# An antibody against a helical face of Alba

An arginine stood out on one helix of the target, a positive charge beside a patch of leucines and methionines. The target was Alba, a DNA/RNA-binding protein from Nitrososphaerota, and the binder was an antibody Fv.

The target sequence: MTRPPNIVFIGKKPILTYVNATLTLLANEPTVIIKARGNSITAAVDVSQMIVKRMNAVGYKVSGVRIFSERLESKDGKERNVSTIEVDVSRSQND

The starting antibody: VH: QVQLQESGPGLVKPSETLSLTCTVSGFSVSKHFWHWVRQAPGKGLEWLGVILPRGLKAYNTPFTSRLTISVDTSKNQFSLKLSSVTAADTAVYYCARLALNENSHWGQGTLVTVSS VL: EIVLTQSPDFQSVTPKEKVTITCRASQSVGNLLHWYQQKPDQSPKLLIKHASTLLSGIPSRFSGSGSGTDFTLTINSLEAEDAATYYCQQPIIIDTTFGQGTKLEIK

The predicted pose of the binder on its target:
Amino acid sequence: MTRPPNIVFIGKKPILTYVNATLTLLANEPTVIIKARGNSITAAVDVSQMIVKRMNAVGYKVSGVRIFSERLESKDGKERNVSTIEVDVSRSQND
Amino acid sequence: QVQLQESGPGLVKPSETLSLTCTVSGFSVSKHFWHWVRQAPGKGLEWLGVILPRGLKAYNTPFTSRLTISVDTSKNQFSLKLSSVTAADTAVYYCARLALNENSHWGQGTLVTVSS
Amino acid sequence: EIVLTQSPDFQSVTPKEKVTITCRASQSVGNLLHWYQQKPDQSPKLLIKHASTLLSGIPSRFSGSGSGTDFTLTINSLEAEDAATYYCQQPIIIDTTFGQGTKLEIK
């Protein structure tokens, strides 16, 4: 079983690029997961809110939030705990 | 080789509803997002709204009370209805698939005149 | 709503001149800015995507630059066929906007 292809991972691009990527996936997927780590967590929340503010009238909402810690190797070779968020966006009547 | 073609009446009376259809060839209407854009004579381009599959749609704020965009997948078409028109709604109306990362595709445009 | 303001509204130019058109966004759009050309009685044609990427088939005399809020379209050596109206566009799917346009005429 493969993971769903419906994940937008927040990186270093302009925030509006991720808004468009999320909307593009929502056209073909009932739920899109916006995932971010560390300093990108606020951007994941911002992307979700920019979408649902505009699309709430047609039933799109944040349908789930998961937060957790991951132990990952940083670019300097040291392992660090990194905060991670997953924000689910979906249409409330089509899950 | 995506092609778009607008169709509909060229003359609409004030207070009535402007209704246009865009026929899409070479691509499934159900697999992308589709825009309506208009251009009043001698004026600039004005975005009206977009429709995506699965009930996604958004309208430019001034039009939210008057505009409806819909899709007919069986005919591979999407449509625009603009209610309560006035002379200010006289324009060339374009349907389009607007670019994010690739080329844009536009219909040829159709002039709709609002007159008594 | 992100408002795009172009400058100038109109410019009368001589062939072979360098032409510069600007677009200012009311808030940052990163590199999400497109440039269109529209000739009389024709549909708009995309020239440049993402501020600086030339579309296939567009002459190399066209170039774009900028990021954030300030963007420039340049025609390095104007040809007569470049007489047209030029629009900038920010392409957010659910809230796209166009600049008011810049009309270029040949002297």

All the structures and effects on binding came from computation, not measurement. Antibody residues carry H: for the heavy chain or L: for the light, and unprefixed residues are Alba's. Numbering is sequential along each chain, not by an antibody scheme.

That arginine was Arg54. In the starting model it formed a salt bridge with L:Asp95 and backbone hydrogen bonds with L:Ile94 and H:Tyr59. Another helix presented Leu16, Asn20 and Leu23 to the light chain, while its far end, at Leu26 and Ala27, met CDR-H2. A script chose the substitutions, and each candidate was built on the best design so far and compared with it.

## The two ends of the site

We begin in CDR-L3. As a result of L:I92N, a great deal of predicted affinity was lost. The isoleucine had rested against Leu16, and with asparagine the antibody could not be placed reliably on Alba. A polar amide was probably a poor cover for that leucine. Isoleucine stayed.

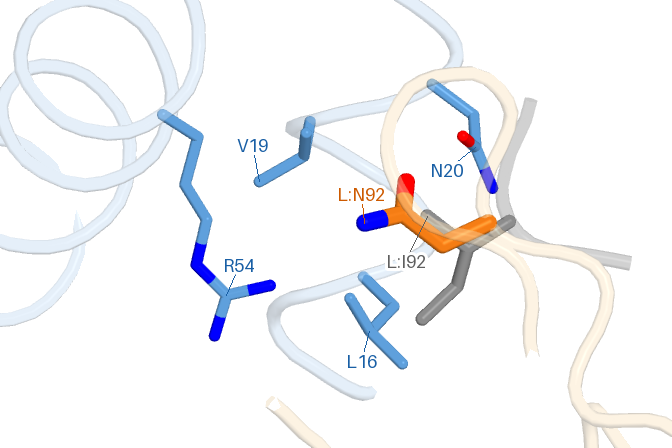
L:I92N near Alba's Leu16, Val19, Asn20 and Arg54, with the old side chain gray, the new one orange and target residues blue. Dashes in these pictures mark polar contacts in a single prediction; the text counts only contacts that most of the models share.

Carrying H:R54S in CDR-H2 and L:S28T in CDR-L1, the next candidate was predicted to attach far less firmly. The antibody's own arginine, H:Arg54, had lain across Ala27, Asn28 and Pro30, with backbone hydrogen bonds to Tyr60 and Arg91, whereas L:Ser28 had only grazed Leu16. No dependable complex emerged, and the pair was dropped. Losing the arginine's reach seemed the likelier cause, though neither change was tested alone.

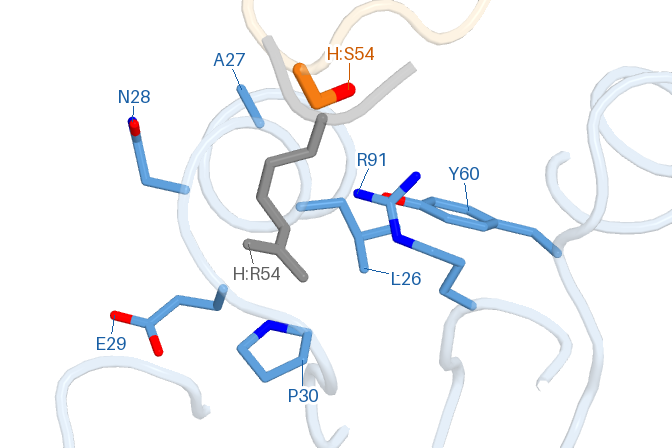
H:R54S beside Alba's Leu26 to Pro30, Tyr60 and Arg91.

The H:G55E and L:S28D substitutions together were roughly neutral for predicted affinity. Where glycine had only brushed Val58 and Arg91, glutamate leaned on Arg91 and formed a salt bridge. The aspartate, like the serine before it, hardly reached Leu16. An exposed ion pair often gains little over its interactions with water, which may have applied here. Neither change was kept.

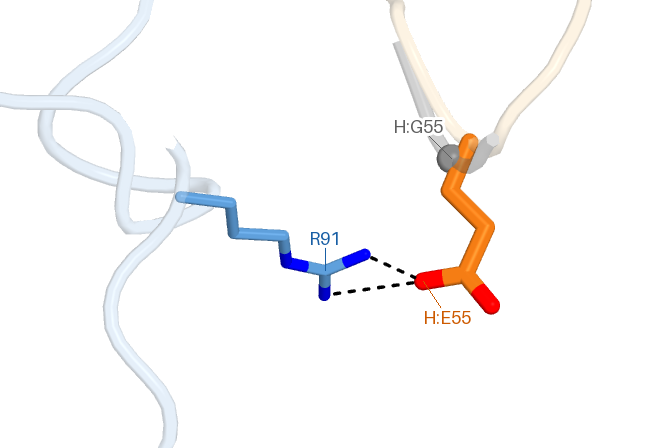
H:G55E with Alba's Arg91.

With H:R54V and L:P91L engineered in, Alba was expected to find the antibody a far looser partner. Valine replaced the long arginine at the end of the helix, and leucine replaced a CDR-L3 proline whose backbone had hydrogen-bonded to Asn20. The binding arrangement became uncertain. Lost contact area, a less rigid loop or both could have been responsible, and the starting design stood.

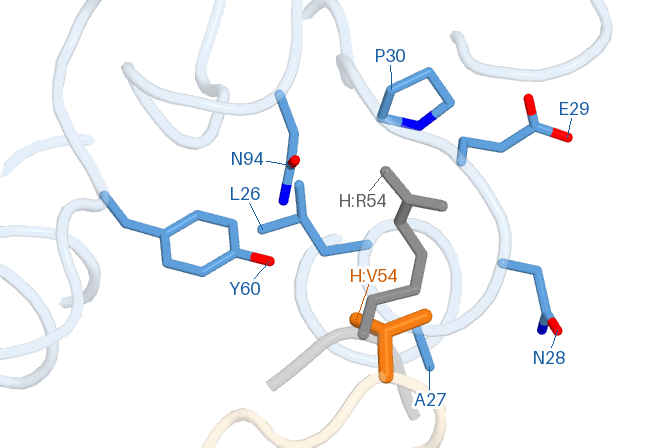
H:R54V laid onto the earlier design's pose, near Alba's Leu26 to Pro30, Tyr60 and Asn94.

## The light chain around Leu16 and Asn20

Under L:L32V and L:P91Y, modelled binding was severely impaired. L:Leu32 in CDR-L1 had touched Leu16, and L:Pro91 had bonded to Asn20, but the candidate had no trustworthy placement from which to read new contacts. It was set aside. Both replacements of the proline had now fared badly, hinting that it shaped the loop, although each had come with a second substitution.

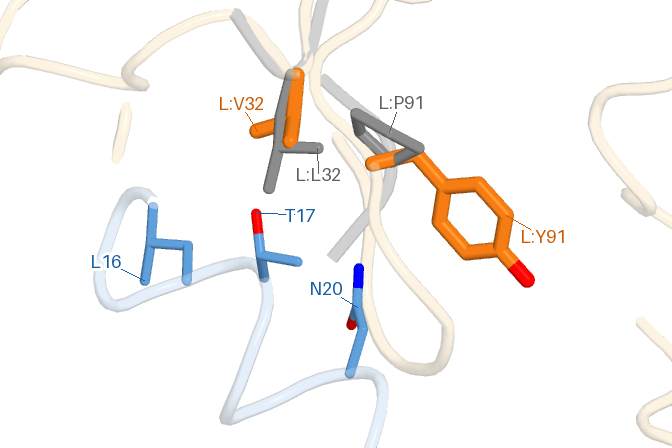
L:L32V and L:P91Y laid onto the earlier design's pose, with Alba's Leu16, Thr17 and Asn20.

As a result of L:I93G, computed affinity fell steeply. This CDR-L3 isoleucine had nestled against Asn20 and Leu23 and made a backbone hydrogen bond to Asn20. With glycine, no clear binding mode remained. Glycine removes the side chain and frees the backbone, so both the packing and the loop's shape may have suffered. Isoleucine was retained.

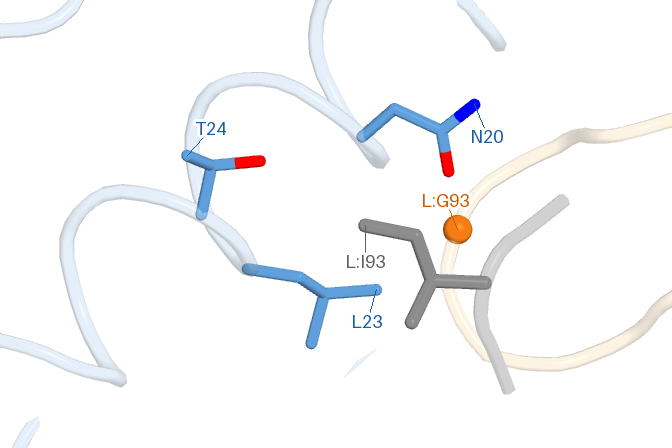
L:I93G laid onto the earlier design's pose, beside Alba's Asn20, Leu23 and Thr24.

Carrying L:G30V, the antibody was predicted to hold on much less firmly. The CDR-L1 glycine had made only a glancing contact with Pro14, and the valine candidate could not be positioned with confidence. So small a contact did not explain the loss. Perhaps there was no room for a side chain, or the loop needed backbone angles that glycine adopts most easily. Glycine stayed.

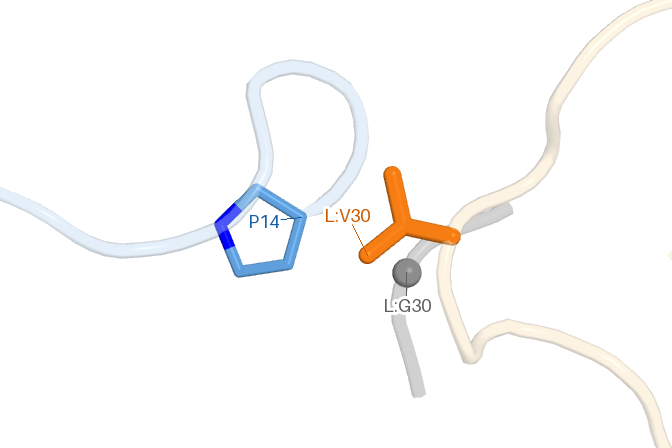
L:G30V next to Alba's Pro14.

The L:I92F substitution was about neutral for modelled affinity. Phenylalanine kept the contact with Leu16 and reached on to Val19, Leu23 and Met50, yet the wider footprint brought no clear benefit and was not adopted. Set beside the asparagine result, this suggested that the position needed a hydrophobic side chain and that isoleucine was already large enough.

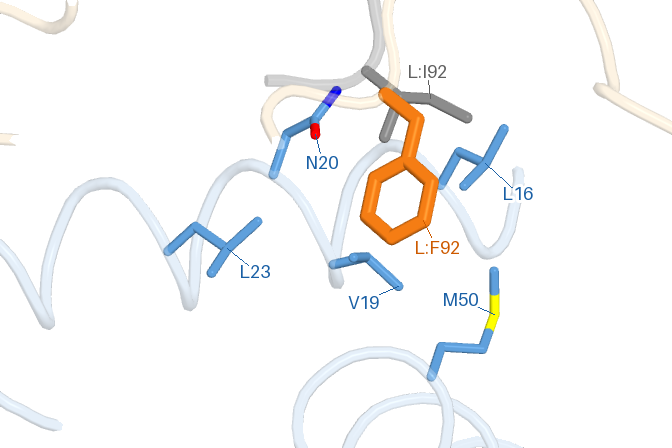
L:I92F among Alba's Leu16, Val19, Asn20, Leu23 and Met50.

## The surfaces near Met55 and Thr17

With H:L56M and L:L32N built in, Alba was expected to find the antibody a tighter partner. In CDR-H2, methionine kept leucine's contacts with Leu26, Met55 and Tyr60 and added Ala27. In CDR-L1, asparagine traded a nonpolar contact with Leu16 for a hydrogen bond to Thr17. A flexible chain may have fitted the hydrophobic patch better, and an amide suits a threonine neighbour, but their contributions could not be separated. This became the best design so far, and both substitutions went forward.

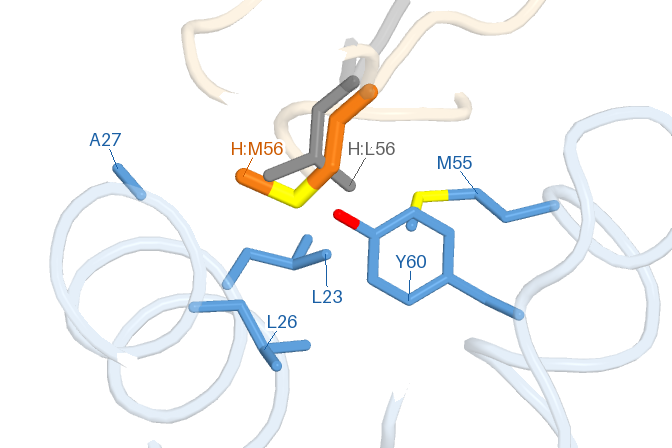
H:L56M with Alba's Leu23, Leu26, Ala27, Met55 and Tyr60.

Under L:G30F, predicted binding was badly impaired. The glycine had still only skimmed Pro14, and phenylalanine left the complex without a reliable arrangement. A small branched side chain and a large aromatic one had now given the same result, strengthening the inference that space or backbone geometry called for glycine. The substitution was discarded.

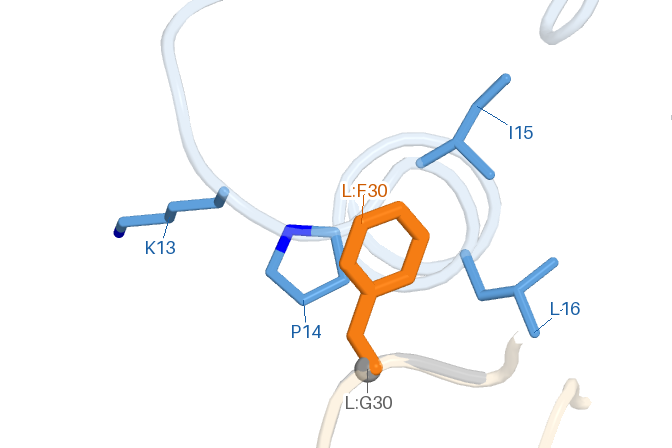
L:G30F laid onto the earlier design's pose, near Alba's Lys13, Pro14, Ile15 and Leu16.

As a result of H:K57W, predicted affinity was gained. The CDR-H2 lysine had touched Val58, and tryptophan covered both Ala57 and Val58. Its broad ring plausibly suited these small nonpolar residues better than a charged chain did. Nearby, H:Arg54 gained hydrogen bonds to the backbones of Leu26 and Glu29 while giving up its Pro30 contact and its backbone bond with Tyr60, so part of the benefit may have been indirect. The tryptophan was carried forward.

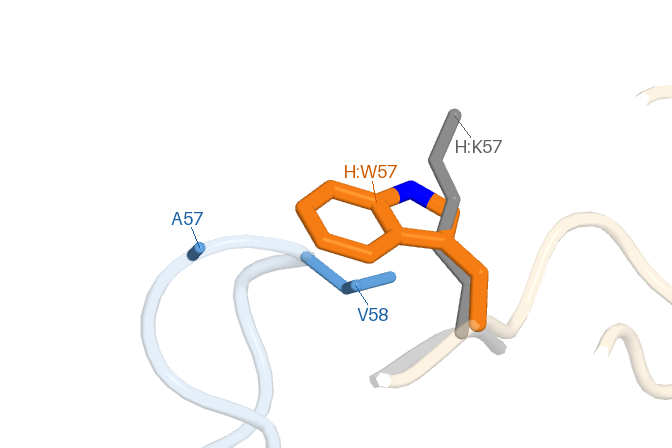
H:K57W beside Alba's Ala57 and Val58.

Carrying H:L52M as well, the antibody was predicted to attach more firmly. Leucine at this CDR-H2 position had made no consistent contact with Alba, whereas methionine settled against Met55. The longer, unbranched chain probably crossed a gap that leucine could not. This candidate became the best design so far.

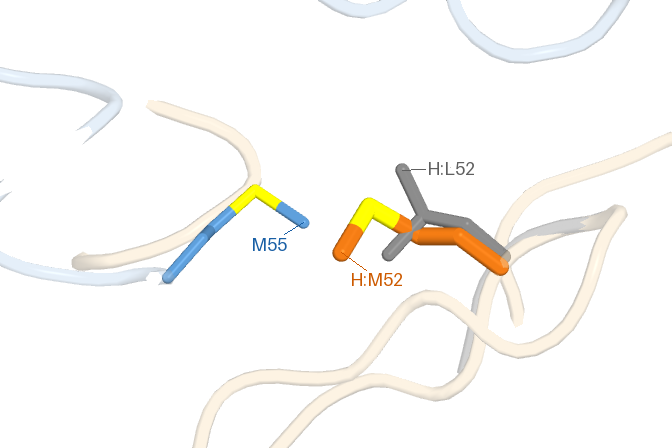
H:L52M with Alba's Met55.

The H:G55E substitution, now made alone, was essentially neutral for computed affinity. This time glutamate formed no salt bridge and, like glycine, stayed at the fringe of Val58 and Arg91. With or without the ion pair, then, an acid here had shown no clear advantage. Glycine remained.

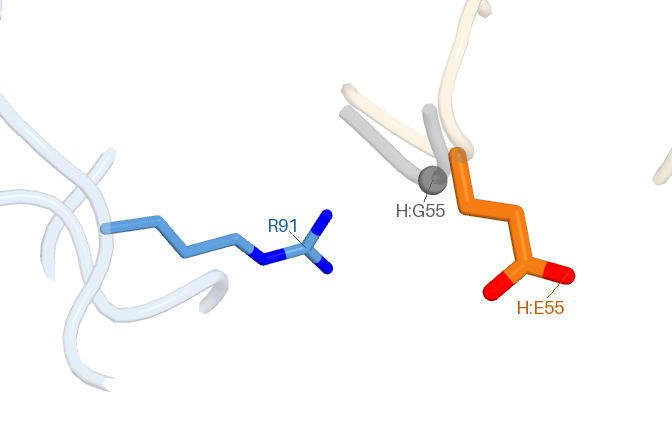
H:G55E near Alba's Arg91.

## The helical face from Leu16 to Arg54

With H:F33Q and L:V29W introduced, Alba was expected to find the antibody a much looser partner. H:Phe33 in CDR-H1 had rested on Thr24 and Ala27, and glutamine held no lasting contact. In CDR-L1, valine had touched Leu16, while tryptophan lay against Ile15 and Met50 instead. Losing the phenyl ring may have cost packing, and the bulky tryptophan may have disturbed the fit, but the blame could not be divided. Neither was kept.

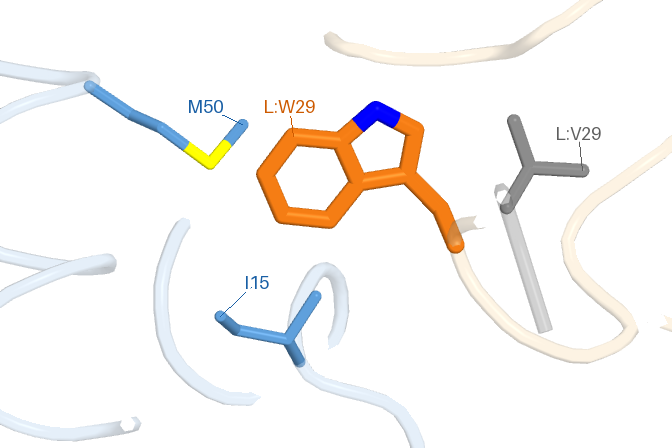
L:V29W near Alba's Ile15 and Met50, with the old binder laid onto the new pose.

Under L:N32Q and L:D95L, modelled binding was impaired. Glutamine preserved the hydrogen bond to Thr17. Leucine, in CDR-L3, still touched Alba's Arg54 but could not form the aspartate's salt bridge. The missing charge partner was the more obvious explanation, although a cost from the longer amide could not be excluded. Both substitutions were left behind.

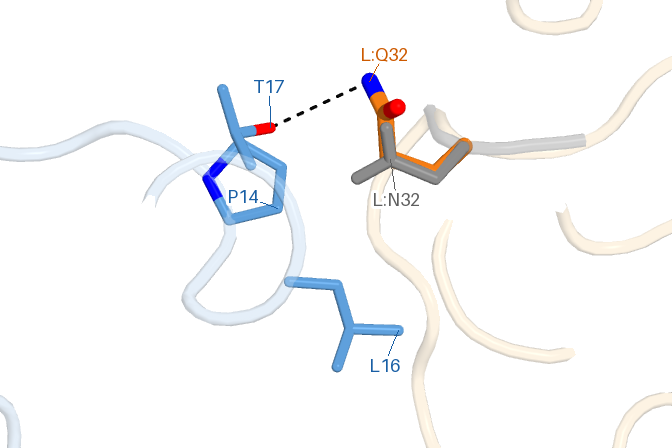
L:N32Q with Alba's Pro14, Leu16 and Thr17.

## The whole interface

The best design overall carried H:L52M, H:L56M, H:K57W and L:L32N. It was predicted to bind far better than the starting antibody, and its interface was modelled with confidence.

Its sequence: VH: QVQLQESGPGLVKPSETLSLTCTVSGFSVSKHFWHWVRQAPGKGLEWLGVIMPRGMWAYNTPFTSRLTISVDTSKNQFSLKLSSVTAADTAVYYCARLALNENSHWGQGTLVTVSS VL: EIVLTQSPDFQSVTPKEKVTITCRASQSVGNNLHWYQQKPDQSPKLLIKHASTLLSGIPSRFSGSGSGTDFTLTINSLEAEDAATYYCQQPIIIDTTFGQGTKLEIK

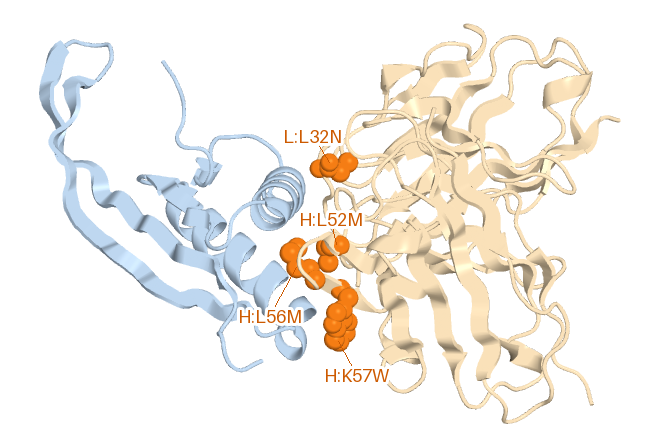
The final complex, with Alba pale blue, the antibody pale orange and the side chains that differ from the start as orange spheres.

So what did Alba want from a binder? On the heavy chain, the predictions favored nonpolar side chains with reach: methionine at H:52 against Met55 and tryptophan at H:57 over Ala57 and Val58. Methionine at H:56, among Leu26, Met55 and Tyr60, was favored jointly with asparagine at L:32 facing Thr17. On the light chain, they favored hydrophobic cover for Leu16 and Leu23, with isoleucine or phenylalanine at L:92 and isoleucine at L:93.

On the weaker evidence of paired substitutions, they also favored keeping the long H:Arg54 at the helix end, the aromatic H:Phe33 over Thr24 and Ala27, the compact L:Val29 at Leu16, L:Pro91 at Asn20, and the acidic L:Asp95 opposite Alba's Arg54. H:Pro53, H:Tyr59 and L:Ile94 also formed part of the interface but were never varied.

The predictions argued against a polar residue at L:92, against stripping the side chain from L:93, and against adding bulk in place of L:Gly30. They offered no clear reward for an acid beside Arg91.